Biochemist: How does a small helical binder grip a surface that mixes greasy side chains with scattered charges? That is the problem posed by this STAS/SEC14 domain-containing protein from Lysobacter.

The target sequence: MVIEILQVAPHVAAFHFTGQLTGEDYDTCIGAVETKLSLNPRIGIFTDLTGLTGMSAEAMAKDVRYGLGKLGELKRFARSAMVTEREWLARVSSFTGMLVPGIELQTFEPAERDAAMAWVSRPIAPH

The starting minibinder: DEEIRRLIEAAERELESLIRQMAERSGGGIPSADAIEFFLQKSRETYAQLIIAIRRVRRRERRRRRGRRRRRRRRR

Here is the predicted structure of the unmutated complex.
């Protein structure tokens, strides 16, 4: 299940994933992200993974196809905040930041959720 | 462009194979939250490596084009 968080800055696409993430849930996320990209030259992504217990193979495949399709547009994603109970992105965030200057990736603990939203919502410098 | 397309397709196949392996480990069930986070980490690592490979291809193509332009100018 995905819930889009609607009370956010205009340049932010924000989601909370709970239970099982389906292919249809992923389509909802893509639609919201593309809408924000159509309205803003650069955006922030907020993803809360607390309570996520499953992800379908269809959703995983859609994530792969979307991510690969966006490789030429990665600079349009200025910030990505992920709220999770798990330590998993510190190495990836450091490595990816070295490859695509101007993109900030951070993970936050559940207790830091409000700080994560505030951080991703900061104004974004133009290219 | 064709070399870049092949690089992207190879990365897609690698990640689709990972998805199949995760489904098999779960016995046809839904992967755990740890497995999902691992998938997301692995896919992002693959994207980073692919960016490096694409940049190398584009740099080689730019050098080839500059070399052709210099040879044409010398012949005139």
């Amino acid at each position: 299940m995905v819930i889009e968080i609607l009370q956010v800055a205009p340049h932010v696409a924000a989601f909370h994933f709970t239970g099982q993430l389906t292919g249809e849930d992923y389509d909802t996320c893509i639609g919201a992200v593309e809408t924000k990209l159509s309205l803003n030259p650069r955006i922030g992504i907020f993803t809360d993974l607390t309570g996520l217990t499953g992800m379908s193979a269809e959703a995983m495949a859609k994530d792969v196809r979307y991510g690969l399709g966006k490789l030429g547009e990665l600079k349009r994603f200025a910030r990505s905040a992920m709220v999770t109970e798990r330590e998993w992105l510190a190495r990836v965030s450091s490595f990816t930041g070295m490859l695509v200057p101007g993109i900030e990736l951070q993970t936050f603990e559940p207790a830091e959720r409000d700080a994560a939203m505030a951080w991703v919502s900061r104004p974004i410098a133009p290219h | 462009d064709e070399e870049i397309r092949r690089l992207i397709e190879a990365a897609e196949r690698e990640l689709e194979s990972l998805i199949r392996q995760m489904a098999e480990r779960s016995g046809g069930g839904i992967p755990s939250a740890d497995a999902i986070e691992f998938f997301l980490q692995k896919s992002r690592e693959t994207y980073a490596q692919l960016i490096i490979a694409i940049r190398r291809v584009r740099r080689r193509e730019r050098r080839r084009r500059r070399g052709r332009r210099r040879r044409r100018r010398r012949r005139r």

Structural biologist: The binder lays two helices and their connecting loop across a mostly helical site. All the structures and outcomes here come from prediction, and none from measurement.

Biochemist: Does Glu12Met + Arg55Asn in the binder improve recognition?

Structural biologist: No, predicted recognition is far worse. In the parent, the best design so far, first-helix Glu12 forms a salt bridge with target Arg65, and second-helix Arg55 hydrogen-bonds to the backbone of target Leu99. Methionine lacks the charge and asparagine the reach, but the variant's placement is too uncertain to assign blame.

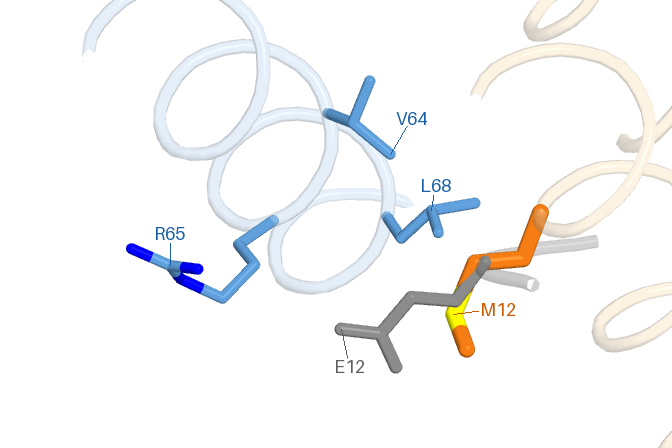
Glu12Met near target Val64, Arg65 and Leu68, with the old side chain gray, the new one orange and target residues blue. Each close-up shows one of several predicted models, with close polar atoms joined by dashes; only those that persist from model to model count as bonds in the text.

Biochemist: Is Phe39Ile + Ile52Tyr better, worse or a tie?

Structural biologist: Much worse, with no reliable predicted arrangement. On the parent's second helix, Phe39 covers target Met60, Asp63 and Val64, while Ile52 meets target Leu99. Losing one ring or adding the other could spoil the fit.

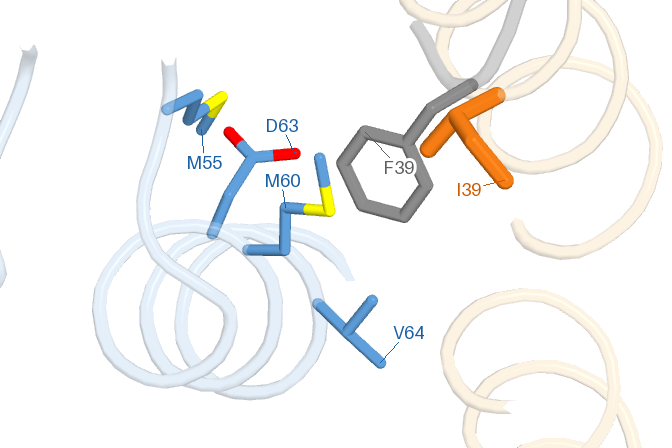
Phe39Ile laid onto the parent's pose, near target Met60, Asp63 and Val64.

Biochemist: Is Leu40Val + Leu50Ala likely to hurt?

Structural biologist: Yes, badly, and the model cannot settle on a complex. These second-helix leucines rest against target Trp88 and Leu71, respectively. Shortening both probably leaves hydrophobic surface uncovered.

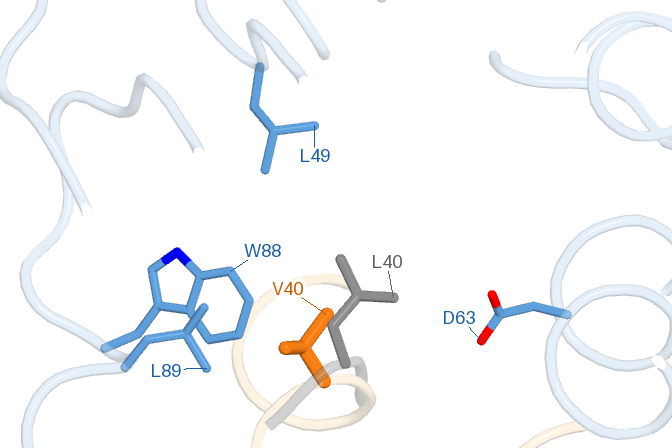
Leu40Val laid onto the parent's pose, near target Trp88 and Leu89.

Biochemist: How does Ala11Ile + Glu37Tyr + Phe39Val compare with the parent?

Structural biologist: Its predicted affinity falls far short. The parent's Ala11 grazes target Leu68, and its Glu37 lies against target Arg86 and Trp88. The variant adds bulk at both and removes the Phe39 ring, but yields no trustworthy structure to separate these effects.

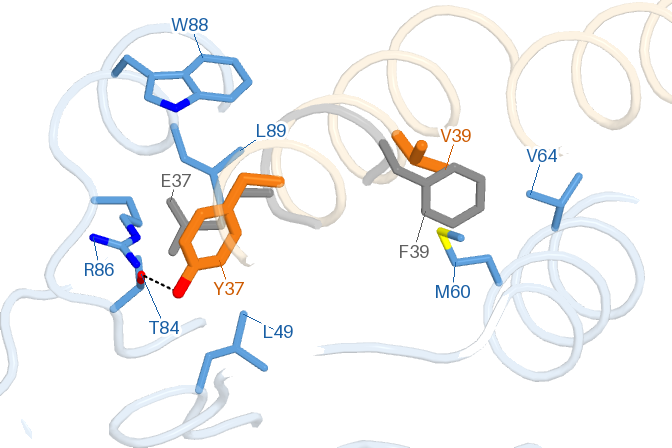
Glu37Tyr and Phe39Val with target Met60, Val64, Arg86 and Trp88.

Biochemist: Is Glu12Leu a stronger or weaker binder?

Structural biologist: Far weaker in the prediction, with no dependable docking. Leucine might suit target Leu68, which Glu12 also touches, but cannot pair with target Arg65. This lone substitution suggests that the charge matters.

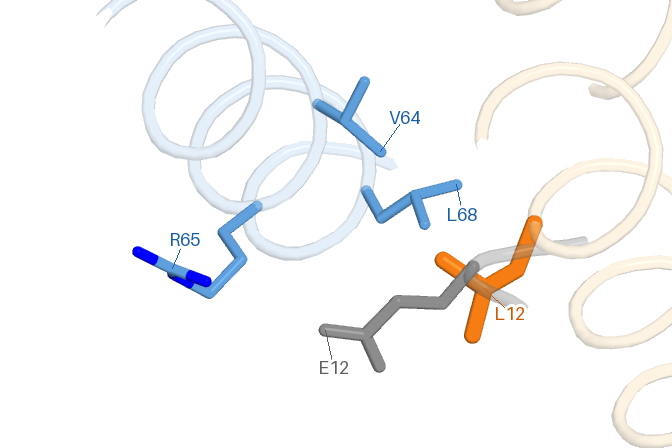
Glu12Leu beside target Arg65 and Leu68.

Biochemist: Does Leu40Met improve complementarity?

Structural biologist: No, modelled binding is essentially unchanged. Methionine leans on target Trp88 as leucine does, so a flexible hydrophobic chain of similar size seems to serve. The parent keeps leucine.

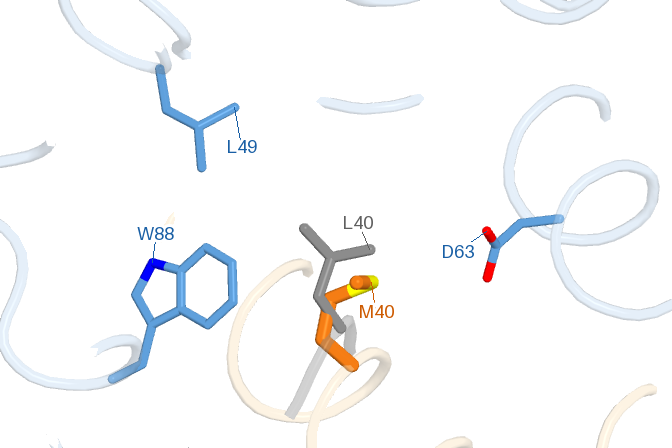
Leu40Met beside target Trp88.

Biochemist: Does Glu12Val + Glu37Ala improve recognition?

Structural biologist: No, predicted recognition worsens. Val12 still touches target Leu68 but loses the bridge to target Arg65, while Ala37 keeps target Trp88 and loses Arg86. Either could cost. The contacts don't explain why this drop is milder than with Glu12Leu.

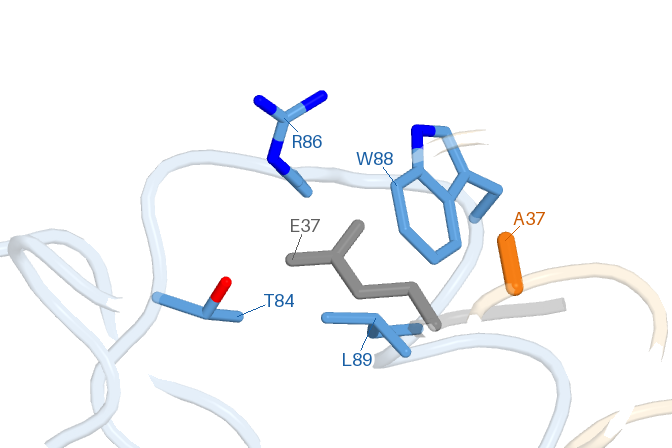
Glu37Ala near target Arg86 and Trp88.

Biochemist: How would you tag Ala11Asn + Arg55Lys?

Structural biologist: A predicted tie, so the parent stays. Asn11 makes no lasting contact, and Lys55 only brushes target Leu99 and Pro101. Arginine's hydrogen bond to the target backbone therefore looks dispensable.

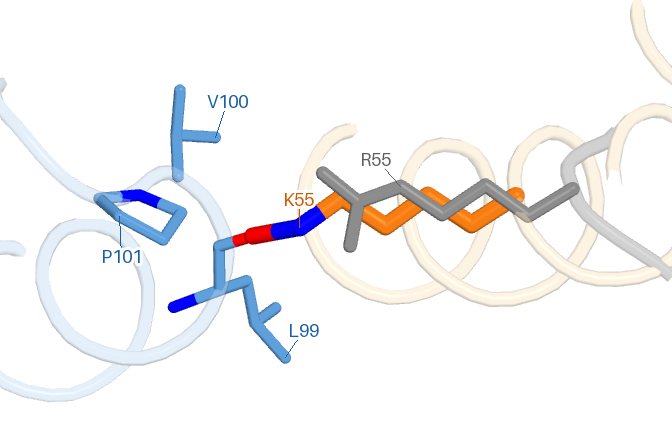
Arg55Lys near target Leu99 and Pro101.

Biochemist: Would Ala11Trp hurt the interaction?

Structural biologist: Yes, it is predicted to hurt severely, leaving the binder's position unresolved. Alanine only skims target Leu68 and asparagine appears tolerated, so I infer that there is too little room for an indole.

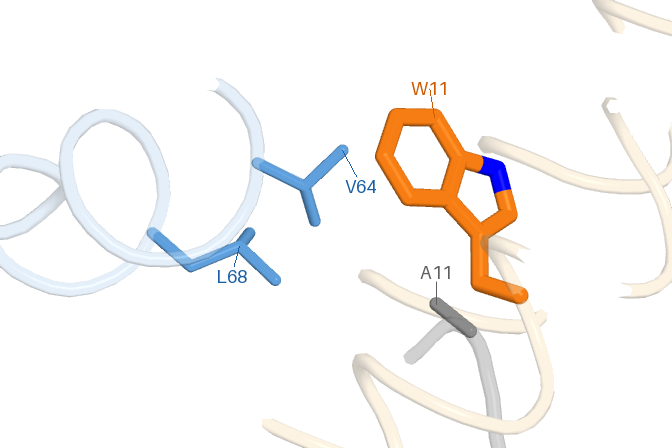
Ala11Trp near target Val64 and Leu68.

Biochemist: How does Ile19Leu + Gln41Met + Arg44Ala compare in affinity?

Structural biologist: It is expected to fall far below the parent. There, first-helix Ile19 fits against target Ala57, Met60 and Ala61, while on the second helix Gln41 touches target Trp88 and Val92, and Arg44 pairs with target Asp63. Deleting that salt bridge is a plausible cause, but no credible complex emerges to check it.

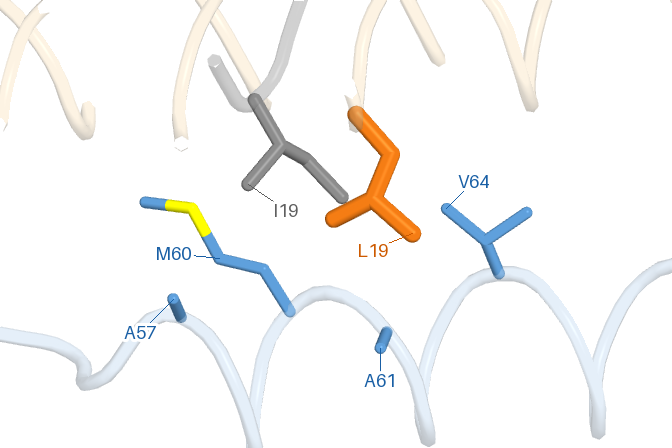
Ile19Leu near target Ala57, Met60 and Ala61.

Biochemist: Is Ile36Asn + Glu45Ile + Ala48Phe stronger or weaker?

Structural biologist: Much weaker as computed, and not reliably placed. Along the parent's second helix, Ile36 meets target Leu52, Gly54 and Met55, Glu45 has no consistent partner, and Ala48 sits against target Phe95 and Leu99. Burying an amide at 36 or crowding a ring into 48 could each be costly.

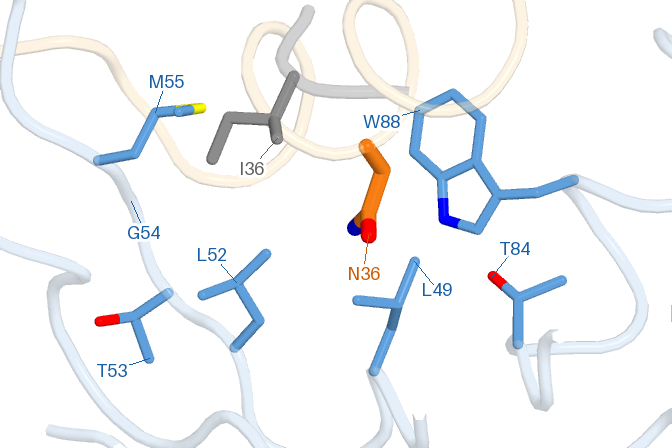
Ile36Asn near target Leu52, Gly54 and Met55.

Biochemist: Does Gln41Ile + Tyr47Phe improve complementarity?

Structural biologist: Yes, predicted binding improves, making this the new parent. Ile41 trades target Trp88 and Val92 for Met82 and Leu89. Phe47 gives up tyrosine's hydrogen bond to the backbone of target Asp63, keeps target Gly67 and Leu68, and adds Val64 and Leu71. Both substitutions remove polar groups from greasy surroundings, which may explain the gain. It comes even though binder Glu16 loses its salt bridge to target Arg65.

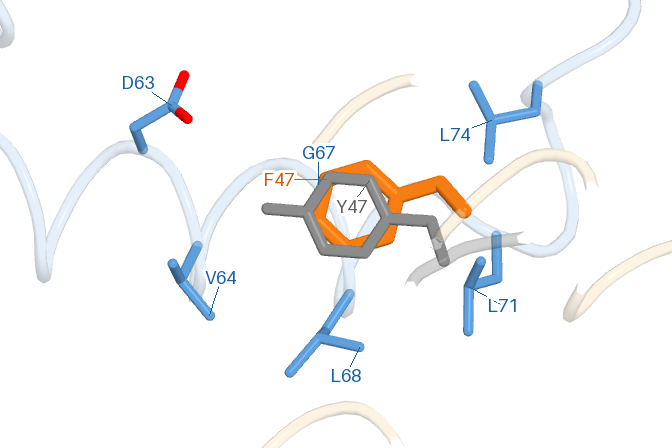
Tyr47Phe among target Val64, Gly67, Leu68 and Leu71.

Biochemist: Does Ile36Thr + Phe39Ile + Ile41Phe improve recognition?

Structural biologist: No, modelled recognition is much poorer. Thr36 adds a hydrogen bond to the backbone of target Met55, and Phe41 reaches more of the target, including Val92 and Leu105. But Ile39 holds only target Met60, losing Met55, Asp63 and Val64. The missing ring is a suspect, and extra contacts evidently guarantee nothing.

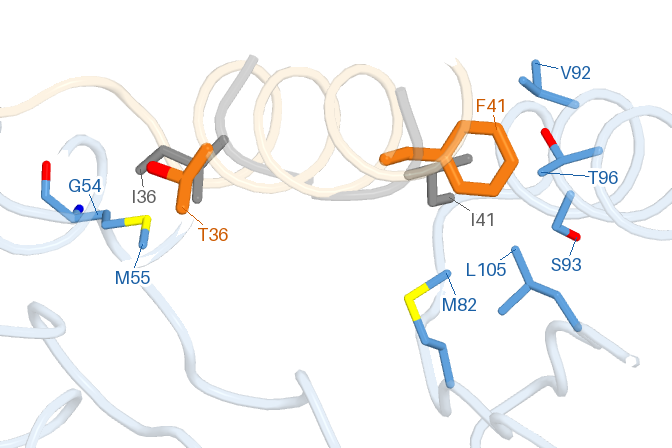
Ile36Thr and Ile41Phe with target Met55, Met82, Val92 and Leu105.

Biochemist: Better, worse or tie for Ala33Ile?

Structural biologist: Better by prediction, and it becomes the parent. At the start of the second helix, alanine hardly reaches the target, whereas isoleucine settles against target Leu52 and Arg86, apparently filling spare room. The binder also shifts, restoring its Glu16 bridge and the contacts of its Ile19 with target Ala57 and Ala61 while shedding others, so the benefit may not be purely local.

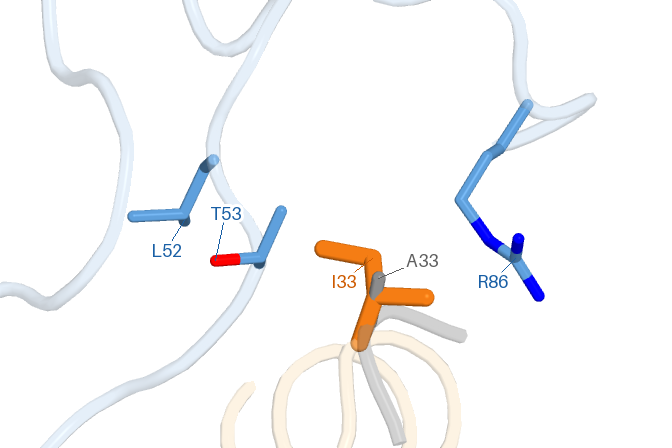
Ala33Ile beside target Leu52, Thr53 and Arg86.

Biochemist: Is Phe39Tyr + Arg44Gln likely to hurt?

Structural biologist: Yes, the predicted loss is large. Tyr39 keeps target Met60 and Val64 and hydrogen-bonds to target Asp63 and the Met60 backbone. Gln44 touches target Val92 but cannot form the salt bridge to Asp63. Neutral hydrogen bonds may be poor replacements for that ion pair, or the hydroxyl itself may be unwelcome.

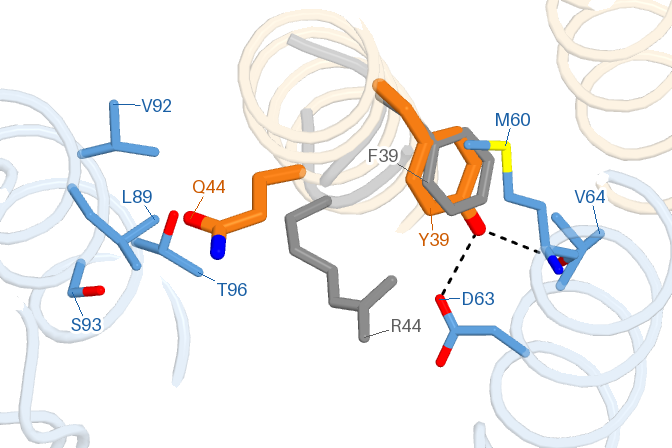
Phe39Tyr and Arg44Gln with target Met60, Asp63, Val64 and Val92.

Biochemist: How does Glu16Leu + Ser32Asp + Ile36Val compare with the parent?

Structural biologist: It outperforms it in predicted affinity and takes its place. Leu16 exchanges the salt bridge for nonpolar contact with target Ala61 and Arg65, which binder Glu12 still pairs with. Asp32, in the loop, only skirts target Thr53 and Gly54. The smaller Val36 releases target Leu52 but keeps Gly54 and Met55. Binder Pro31 and Ile33 gain backbone-to-backbone hydrogen bonds with target Met55 and Thr53, respectively. Perhaps the loops sit closer, though no single substitution can be credited.

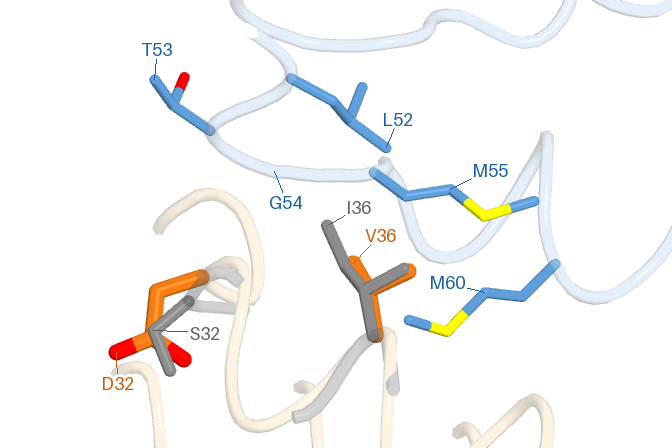
Ile36Val and Ser32Asp near target Thr53, Gly54 and Met55.

Biochemist: Is Leu15Phe + Glu37Met + Glu45Asp stronger or weaker?

Structural biologist: Weaker, the model predicts. Phe15 touches target Val64 as leucine does, and Asp45 moves from target Phe95 to Met98. Met37 keeps target Trp88 and gains Leu49, but forfeits glutamate's salt bridge to target Arg86, which also loses binder Ile33 and Asp34. Abandoning that arginine is a likely cause.

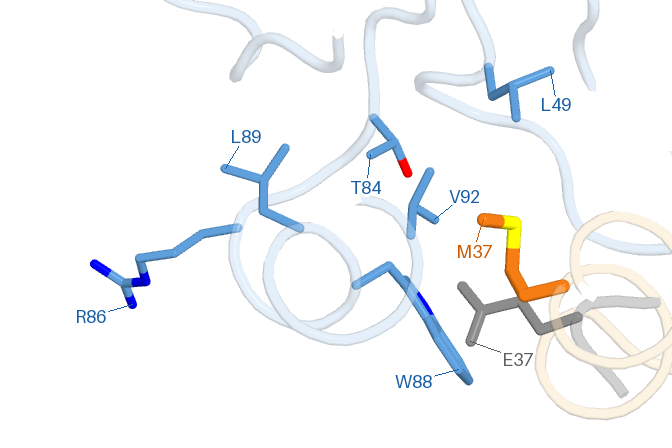
Glu37Met near target Leu49, Arg86 and Trp88.

Biochemist: Which design comes out best overall?

Structural biologist: The one carrying Glu16Leu + Ser32Asp + Ala33Ile + Ile36Val + Gln41Ile + Tyr47Phe. It is predicted to bind far better than the start, with a confidently modelled interface.

Its sequence: DEEIRRLIEAAERELLSLIRQMAERSGGGIPDIDAVEFFLIKSRETFAQLIIAIRRVRRRERRRRRGRRRRRRRRR

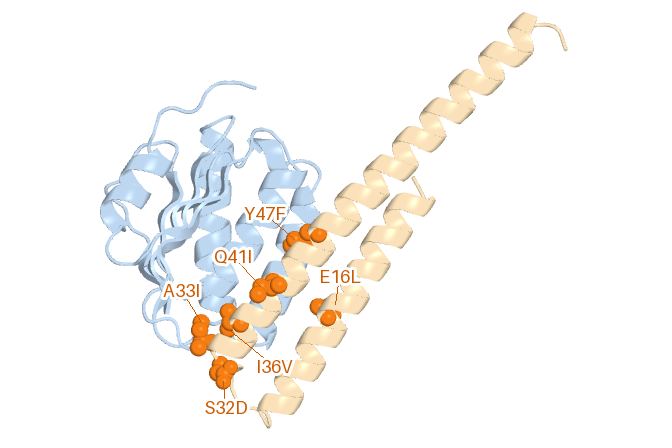
The final complex, with the target pale blue, the binder pale orange and side chains that differ from the start as orange spheres.

Biochemist: So what does this target want from a binder?

Structural biologist: The predictions favor hydrophobic cover with well-placed countercharges. Binder Glu12 pairs with target Arg65, binder Asp34 and Glu37 with target Arg86, and binder Arg44 with target Asp63. Every variant that removes the charge at 12, 37 or 44 does worse, although only position 12 is changed alone.

Between these charges, the favored binder has isoleucine at 33 against target Leu52, leucine or methionine at 40, and phenylalanine at 39 over target Met60 and Val64. Leu16, Val36, Ile41 and Phe47 also suit the binder, though that evidence comes from combined substitutions. Its Ile19, Leu50, Ile51 and Ile52 extend the nonpolar cover.

The predictions argue against great bulk at 11 and, less certainly, against replacing Phe39, putting a polar side chain at 36, or trading a key salt bridge for extra packing or neutral hydrogen bonds.